A nanobody against a Leifsonia DUF6916 protein

The target was a DUF6916 domain-containing protein from an unclassified Leifsonia, possibly a single domain of it: MSLTAYERWSAANGADLEAVDGAGTRYRIHLASISDQQTDGAWTTFSVEFRAGTDFPAEQNSYDIVGAGIAEPVFVVPLARDAEGLRLEAVFTQDKEQA

The starting binder was a nanobody of 122 residues: QVQLVESGGGLVQAGASLRLSCAASGSSGSFYVLLSGWYRQAPGKQRELVAAINAFNGRKNYADSVKGRFTISRDRAKNMVYLQMNSLKPEDTAVYYCNFYFYLYRGSTSSWGQGTQVTVSS

The predicted pose of the binder on its target:
């Protein structure tokens, strides 16, 4: 029995992680929150929010995210910048049977 | 293949309103929208986020420069996203791009529209 994506990301909540872009540039990010799972038709979905520093790119991109039991490619969408840095969002979806 | 078509841009005077629309279309029944957003790019500047909306919880995010003036919304049944732009200022002049981030059977991906010009004269 392997962990679901929701279980893996829940276990990493609050951790510092590393995001690595396609050129090999490494960025420190912080996993600040994870949403509840929601079911919409055949899909179960959740979101995570990261915080990043001023050096993190403001463009959407895929990163290999590693640390705290995470090692997978993640599409990251930058949101607004605030006093704590750049807010980032990733949305995960999976078959309802696996949730 | 998901195609995005923006509409609603134009030339307006400062203080006017515009409503941008973006329609997503593609292979029937094959894609599942996760996030939608509007970005803009003025000449000589980097593309910037204007507004984003989470498809599931409806959470909205806005750039500080547009808070209180712009509203993002969506119609999930029609795969549409909208940007209501009120109290337009000359600094809002830009090409506006819609963006859908969505799930396909082989993973998640993002698609961009070709852009619609918004020009605000003083």
């Amino acid at each position: 029995m392997s962990l679901t994506a929701y279980e893996r990301w829940s276990a990493a909540n609050g951790a510092d992680l590393e995001a690595v872009d396609g050129a090999g540039t490494r960025y420190r990010i912080h996993l600040a929150s994870i949403s509840d799972q929601q079911t919409d038709g055949a899909w179960t979905t959740f979101s995570v929010e990261f915080r990043a520093g001023t050096d993190f790119p403001a463009e959407q991109n895929s990163y290999d995210i590693v640390g705290a039991g995470i090692a997978e490619p993640v599409f990251v969408v930058p949101l607004a910048r605030d006093a704590e840095g750049l807010r980032l969002e990733a949305v995960f979806t999976q078959d309802k049977e696996q949730a | 293949q998901v195609q995005l078509v923006e509409s609603g841009g134009g030339l307006v005077q400062a203080g006017a309103s515009l409503r941008l629309s973006c329609a997503a279309s593609g292979s029937s029944g094959s894609f599942y929208v996760l996030l939608s957003g509007w970005y803009r790019q003025a000449p000589g500047k980097q593309r910037e986020l204007v507004a984003a909306i989470n498809a599931f919880n409806g959470r909205k995010n806005y750039a500080d420069s547009v808070k209180g003036r712009f509203t993002i919304s969506r119609d999930r049944a029609k795969n549409m996203v909208y940007l209501q732009m009120n109290s337009l200022k000359p600094e809002d002049t830009a090409v506006y791009y819609c963006n859908f981030y969505f799930y396909l059977y082989r993973g998640s991906t993002s698609s961009w529209g070709q852009g619609t010009q918004v020009t605000v004269s003083s």

The site lay mostly on the target's strands. It offered hydrophobic side chains at W43, F75, V77, L79 and V91, hydroxyls at T45, S47 and T93, and charges at D40, E49, R87 and E89, while a loop supplied Q60. The nanobody met it with all three CDR loops and part of its framework. Numbering here is sequential along each chain and follows no antibody scheme.

All structures and all effects of substitution were computed, not measured. Each candidate was made from the best design so far, called the template, and compared with it. Substitutions were always in the binder.

The N99M/Y103F candidate was compared with the starting design, and its predicted binding was far worse. In CDR3, N99 had hydrogen-bonded to target Q60, and Y103 had rested against target W43 and T93. Methionine cannot replace an amide's hydrogen bonding, but the candidate could not be placed reliably, so the cause remained open.

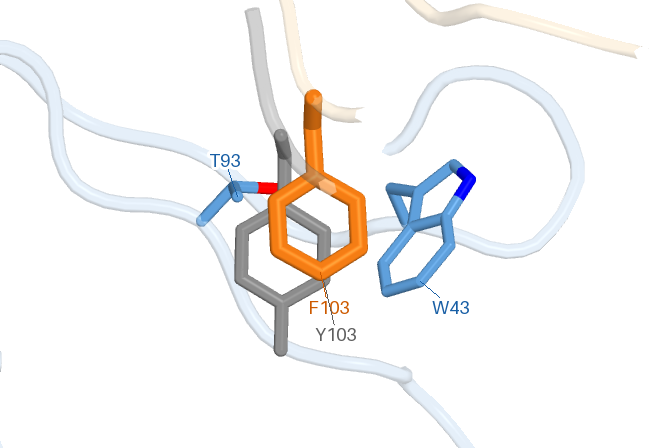
Y103F is shown with target W43 and T93, the old side chain in gray, the new in orange and the target residues in blue. Only one of the repeated predictions is pictured each time, with dashes for its possible hydrogen bonds; a bond that most other predictions lack is treated as absent in the text.

L35F/Y101N was expected to bind less tightly than the template. L35 in CDR1 had lain against target V77 and V91, and Y101 in CDR3 against target F75. No dependable complex emerged, though a bulkier residue and a small polar one could each have disturbed this hydrophobic patch.

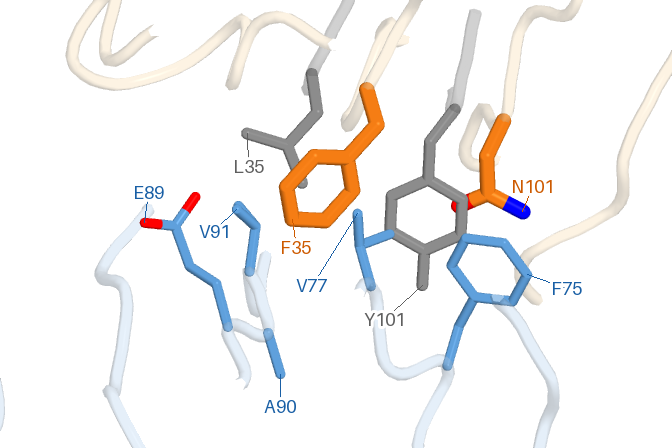
L35F/Y101N is shown with target F75, V77, E89, A90 and V91.

The computed verdict on L35D/Y103W was greatly reduced binding. The binding geometry was uncertain. Aspartate would be costly to bury against the target valines that leucine had covered, and tryptophan may have crowded target W43.

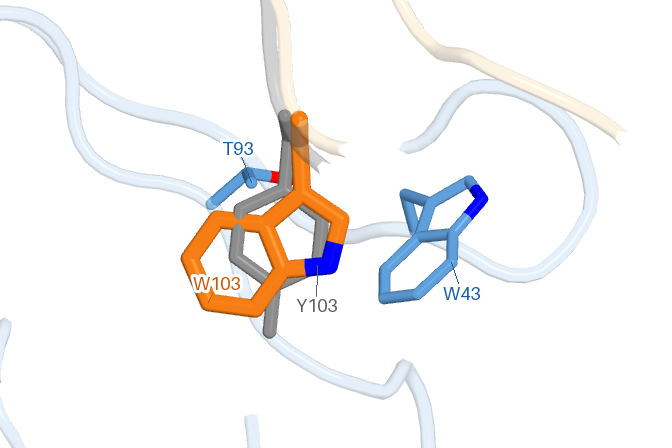
Y103W, laid onto the earlier design's pose, is shown with target W43 and T93.

Set against the template, N54K/N61A was predicted to bind far worse. In CDR2, N54 had hydrogen-bonded to target S47 and E89, while N61 had touched target L79 and bonded to R87. Losing both amides plausibly dismantled this network, although the new arrangement could not be established.

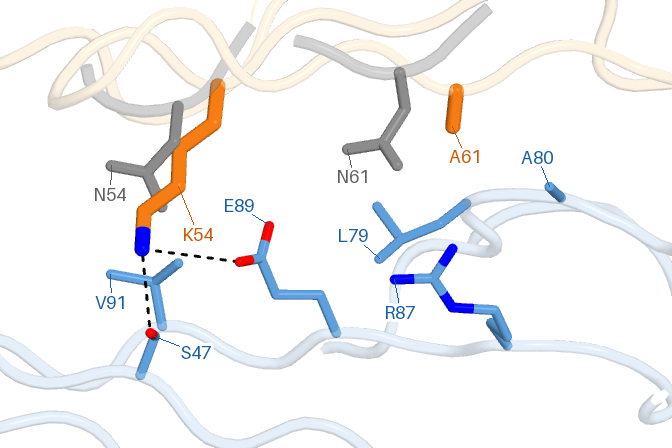
N54K/N61A is shown with target S47, L79, R87 and E89.

Y101I/R106H was expected to bind more tightly, and it became the template. Tyrosine had contacted only target F75, whereas isoleucine reached V77 too, suggesting that a branched aliphatic chain fitted this patch well. Binder Y32 also gained contact with target T93, and binder S108 with target F75. Position 106 made no lasting contact in either form, though its contribution was not tested separately.

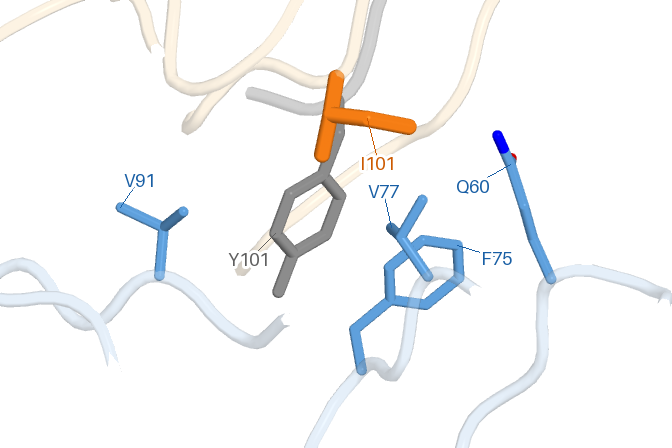
Y101I is shown with target Q60, F75, V77 and V91.

For Y103W/S110Y, the prediction was greatly reduced binding. Y103 had adjoined target W43 and T93, and S110 had hydrogen-bonded to target Q60. Enlarging both may have overfilled the CDR3 interface, but there was no trustworthy model to confirm it.

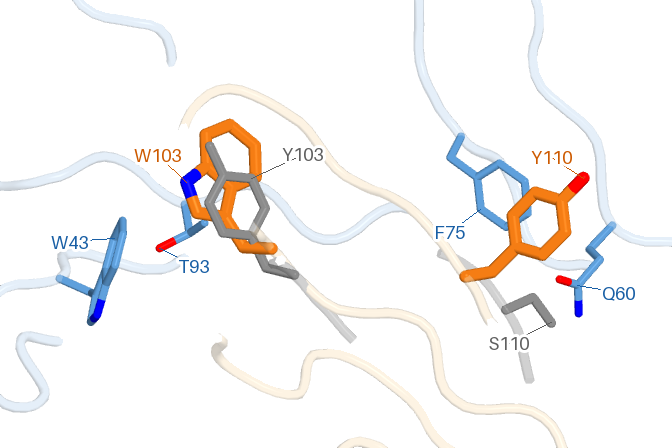
Y103W/S110Y is shown with target W43, Q60, F75 and T93.

When F56Y/N61S was assessed, its modelled binding was far worse. The ring at 56 kept target T45 but exchanged D40 for V91. Serine at 61 preserved the hydrogen bond to target R87 and lost contact with L79. Either the added ring hydroxyl or the shorter reach of serine could have been responsible.

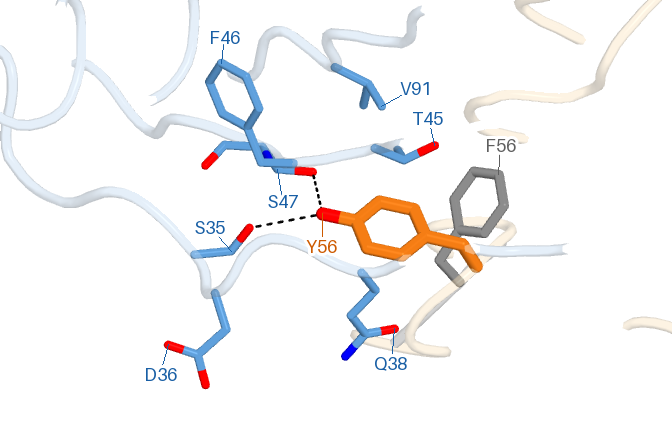
F56Y is shown with target residues including Q38, T45, S47 and V91.

N61G/S110E was expected to bind much less tightly. Glycine removed the side chain that had met target L79 and R87, and glutamate put a longer, charged group where serine had bonded to target Q60. Where this candidate would sit was unclear.

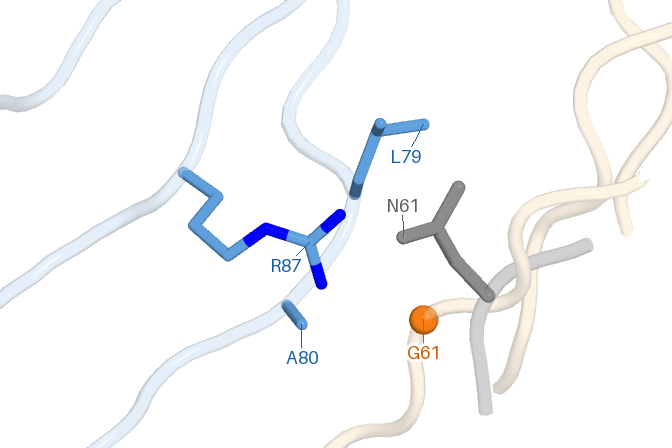
N61G is shown with target L79, A80 and R87.

The computed verdict on L34M/S108R was a large loss of binding. L34 had touched target V91, and S108 target F75. A long cation might fit poorly beside that ring, but without a reliable complex the methionine could not be excluded as a cause.

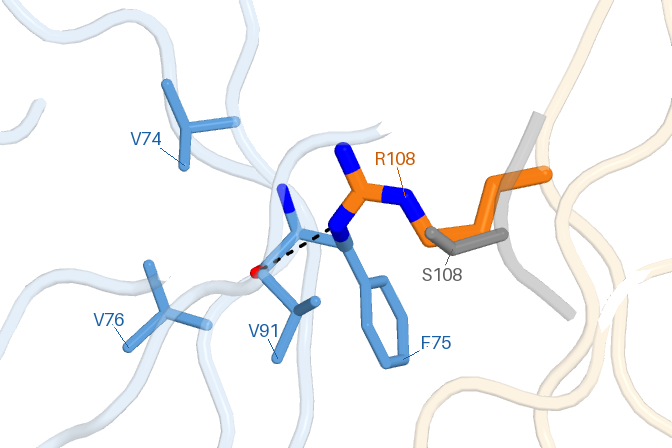
S108R is shown with target V74, F75, V76 and V91.

Compared with the template, L35F/R59N had far worse predicted binding. Asparagine could not keep the salt bridge from R59 to target E49, and phenylalanine added bulk where leucine had met target V77. As with the earlier L35F candidate, no convincing placement was found.

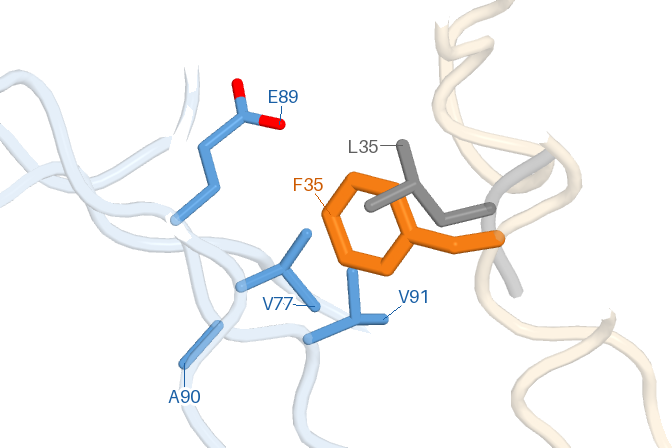
L35F is shown with target V77, E89, A90 and V91.

I101Y/S110N was expected to bind less tightly. The restored tyrosine kept target F75 but lost V77, and binder S108 lost its contact with F75. N110 still bonded to target Q60 and also touched F75, while binder L35 gained target V91. A decline despite these gains supported isoleucine at 101, without isolating its effect.

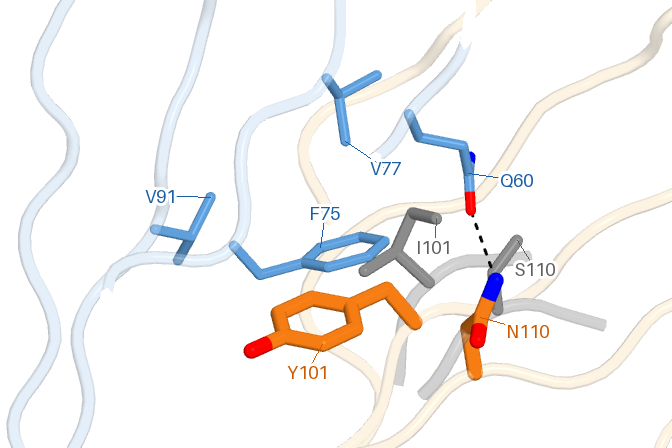
I101Y/S110N is shown with target Q60, F75, V77 and V91.

For N57S/S108N, the prediction was improved binding, and both substitutions were carried forward. N108 stayed against target F75 and added a hydrogen bond to the backbone of target V91. Position 57 only grazed target Q38 before and after, so the new bond seemed the likelier explanation.

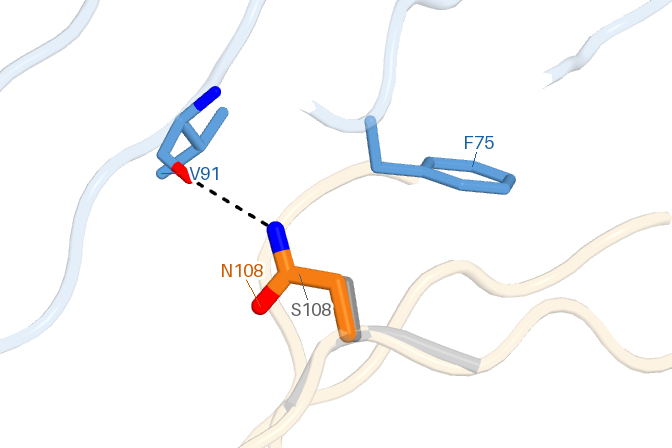
S108N is shown with target F75 and V91.

Y32N/L35I was weighed against this new template, and its computed binding was worse. Y32 in CDR1 had hydrogen-bonded to target D40 and lain against D40, W43 and T93, whereas asparagine merely brushed the surface. I35 added target E89 and V91 to its contact with V77, yet the pair still fell short.

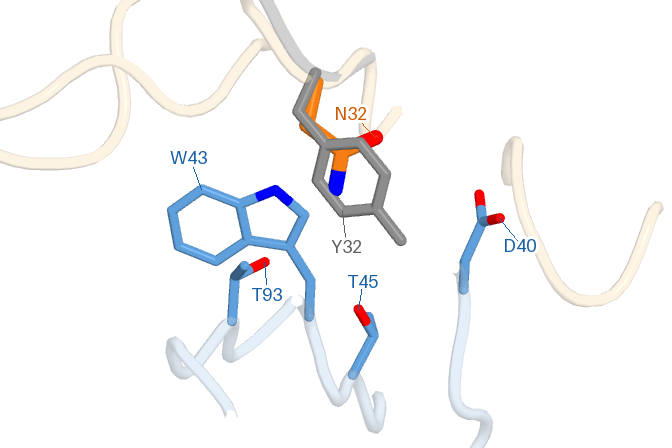
Y32N is shown with target D40, W43, T45 and T93.

L35N/N108H was expected to bind much less tightly. Histidine retained both interactions of N108, while N35 traded contact with target V77 for a hydrogen bond to E89. Binder L34 gained target T93, and binder L49 lost target A80. The pattern suggested that a polar bond was poor compensation for hydrophobic contact at 35.

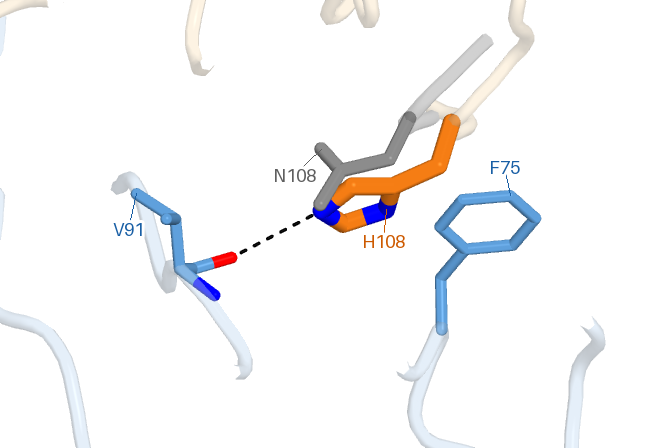
N108H is shown with target F75 and V91.

The computed verdict on Y103K/L104A was improved binding, making it the next template. Lysine kept the contacts with target W43 and T93 and added a hydrogen bond to T93. Its methylene chain can lie along an aromatic ring while leaving the amine free to bond, which may have suited this spot. Position 104 had no persistent contact either way, though an indirect effect remained possible.

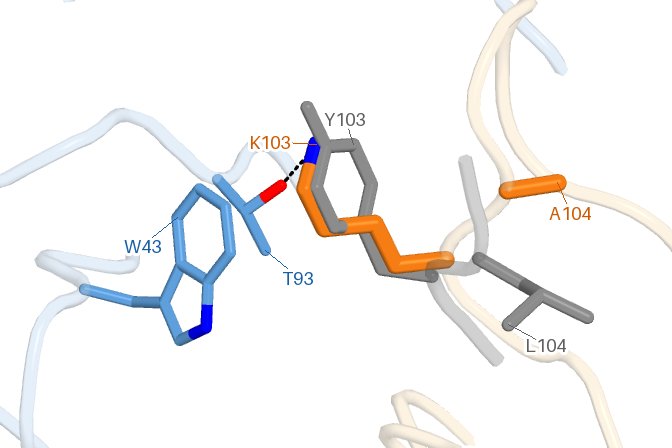
Y103K/L104A is shown with target W43 and T93.

Against that template, S28T/Y32N was predicted to bind worse. Neither residue at 28 engaged the target steadily. N32 touched target W43 but lost D40 and T93, pointing to the missing tyrosine as the probable cause.

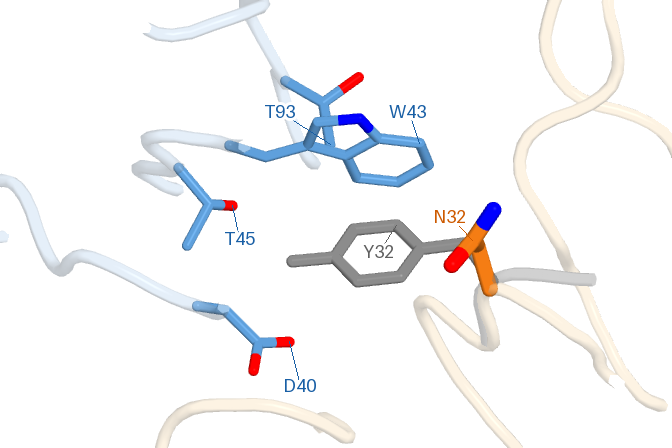
Y32N is shown with target D40, W43, T45 and T93.

Y32N/N108L was expected to hold the target less tightly. The hydrogen bonds to target D40 and the V91 backbone both disappeared. N32 only skimmed target W43, and L108, despite its hydrophobicity, made just glancing contact with target F75 and V91.

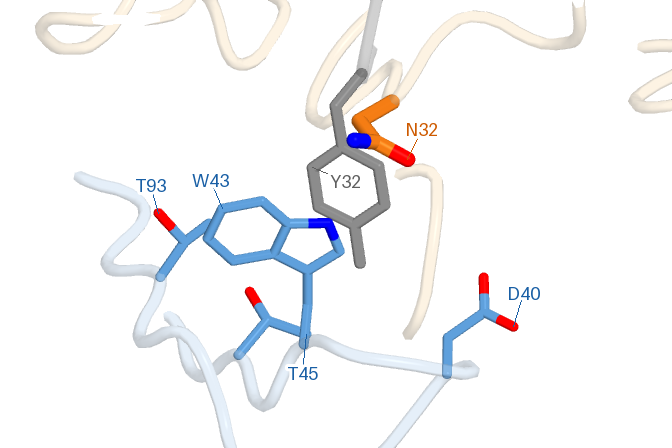
Y32N is shown with target D40, W43, T45 and T93.

For R59K/N108L, the prediction was reduced binding. Lysine turned a marginal contact with target E49 into a salt bridge, but also lay near the like charge of target R87. Leucine remained against target F75, with a side chain unable to bond to the V91 backbone.

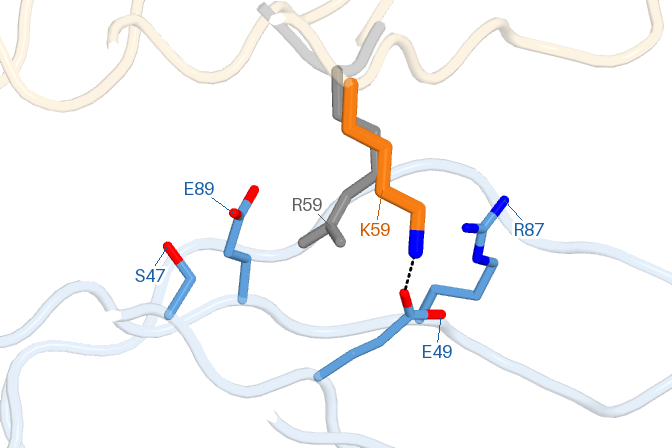
R59K is shown with target S47, E49, R87 and E89.

R59K/G107R was compared with the template, and its modelled binding was about equivalent, so the template was kept. K59 again lay near target E49 and R87, where attraction and repulsion may have cancelled, and position 107 formed no stable contact before or after. This made N108L the likelier source of the preceding loss.

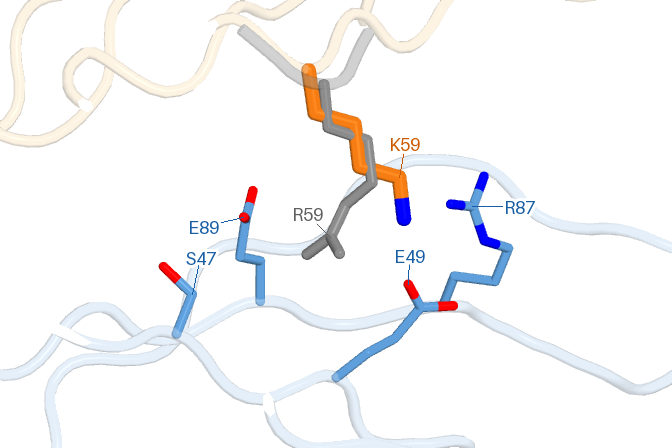
R59K is shown with target S47, E49, R87 and E89.

The best design carried N57S/Y101I/Y103K/L104A/R106H/S108N and was predicted to bind far better than the start, with a confidently modelled interface. Its sequence was: QVQLVESGGGLVQAGASLRLSCAASGSSGSFYVLLSGWYRQAPGKQRELVAAINAFSGRKNYADSVKGRFTISRDRAKNMVYLQMNSLKPEDTAVYYCNFIFKAYHGNTSSWGQGTQVTVSS

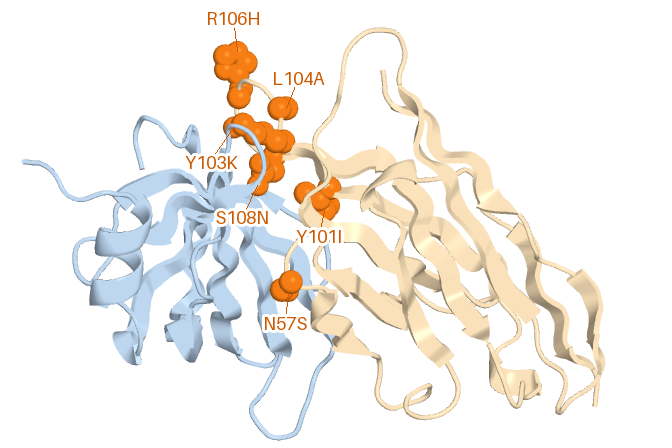
The final complex is shown with the target in pale blue, the binder in pale orange and the side chains that differ from the start as orange spheres.

Because substitutions came in pairs, the preferences at single positions remained inferences. The predictions favored a binder that covered the target's hydrophobic strand residues with aliphatic side chains: I101 on target F75 and V77, L35 on V77, and L34 on V91. Around these they favored residues that combined close contact with a hydrogen bond, namely Y32 at target W43 and D40, N61 at L79 and R87, K103 at W43 and T93, and N108 at F75 and the V91 backbone. The favored design also kept F56 against target T45, N54 bonded to target S47 and E89, R76 paired with target D40, and Y39, N99 and S110 bonded to target Q60.

The predictions went against candidates that shortened binder Y32 or N61, replaced L35, put tryptophan at 103, enlarged S110, or placed leucine or arginine at 108. An added salt bridge beside a like charge brought no evident benefit. Every predicted gain came with a CDR3 side chain that kept its existing contacts and added another.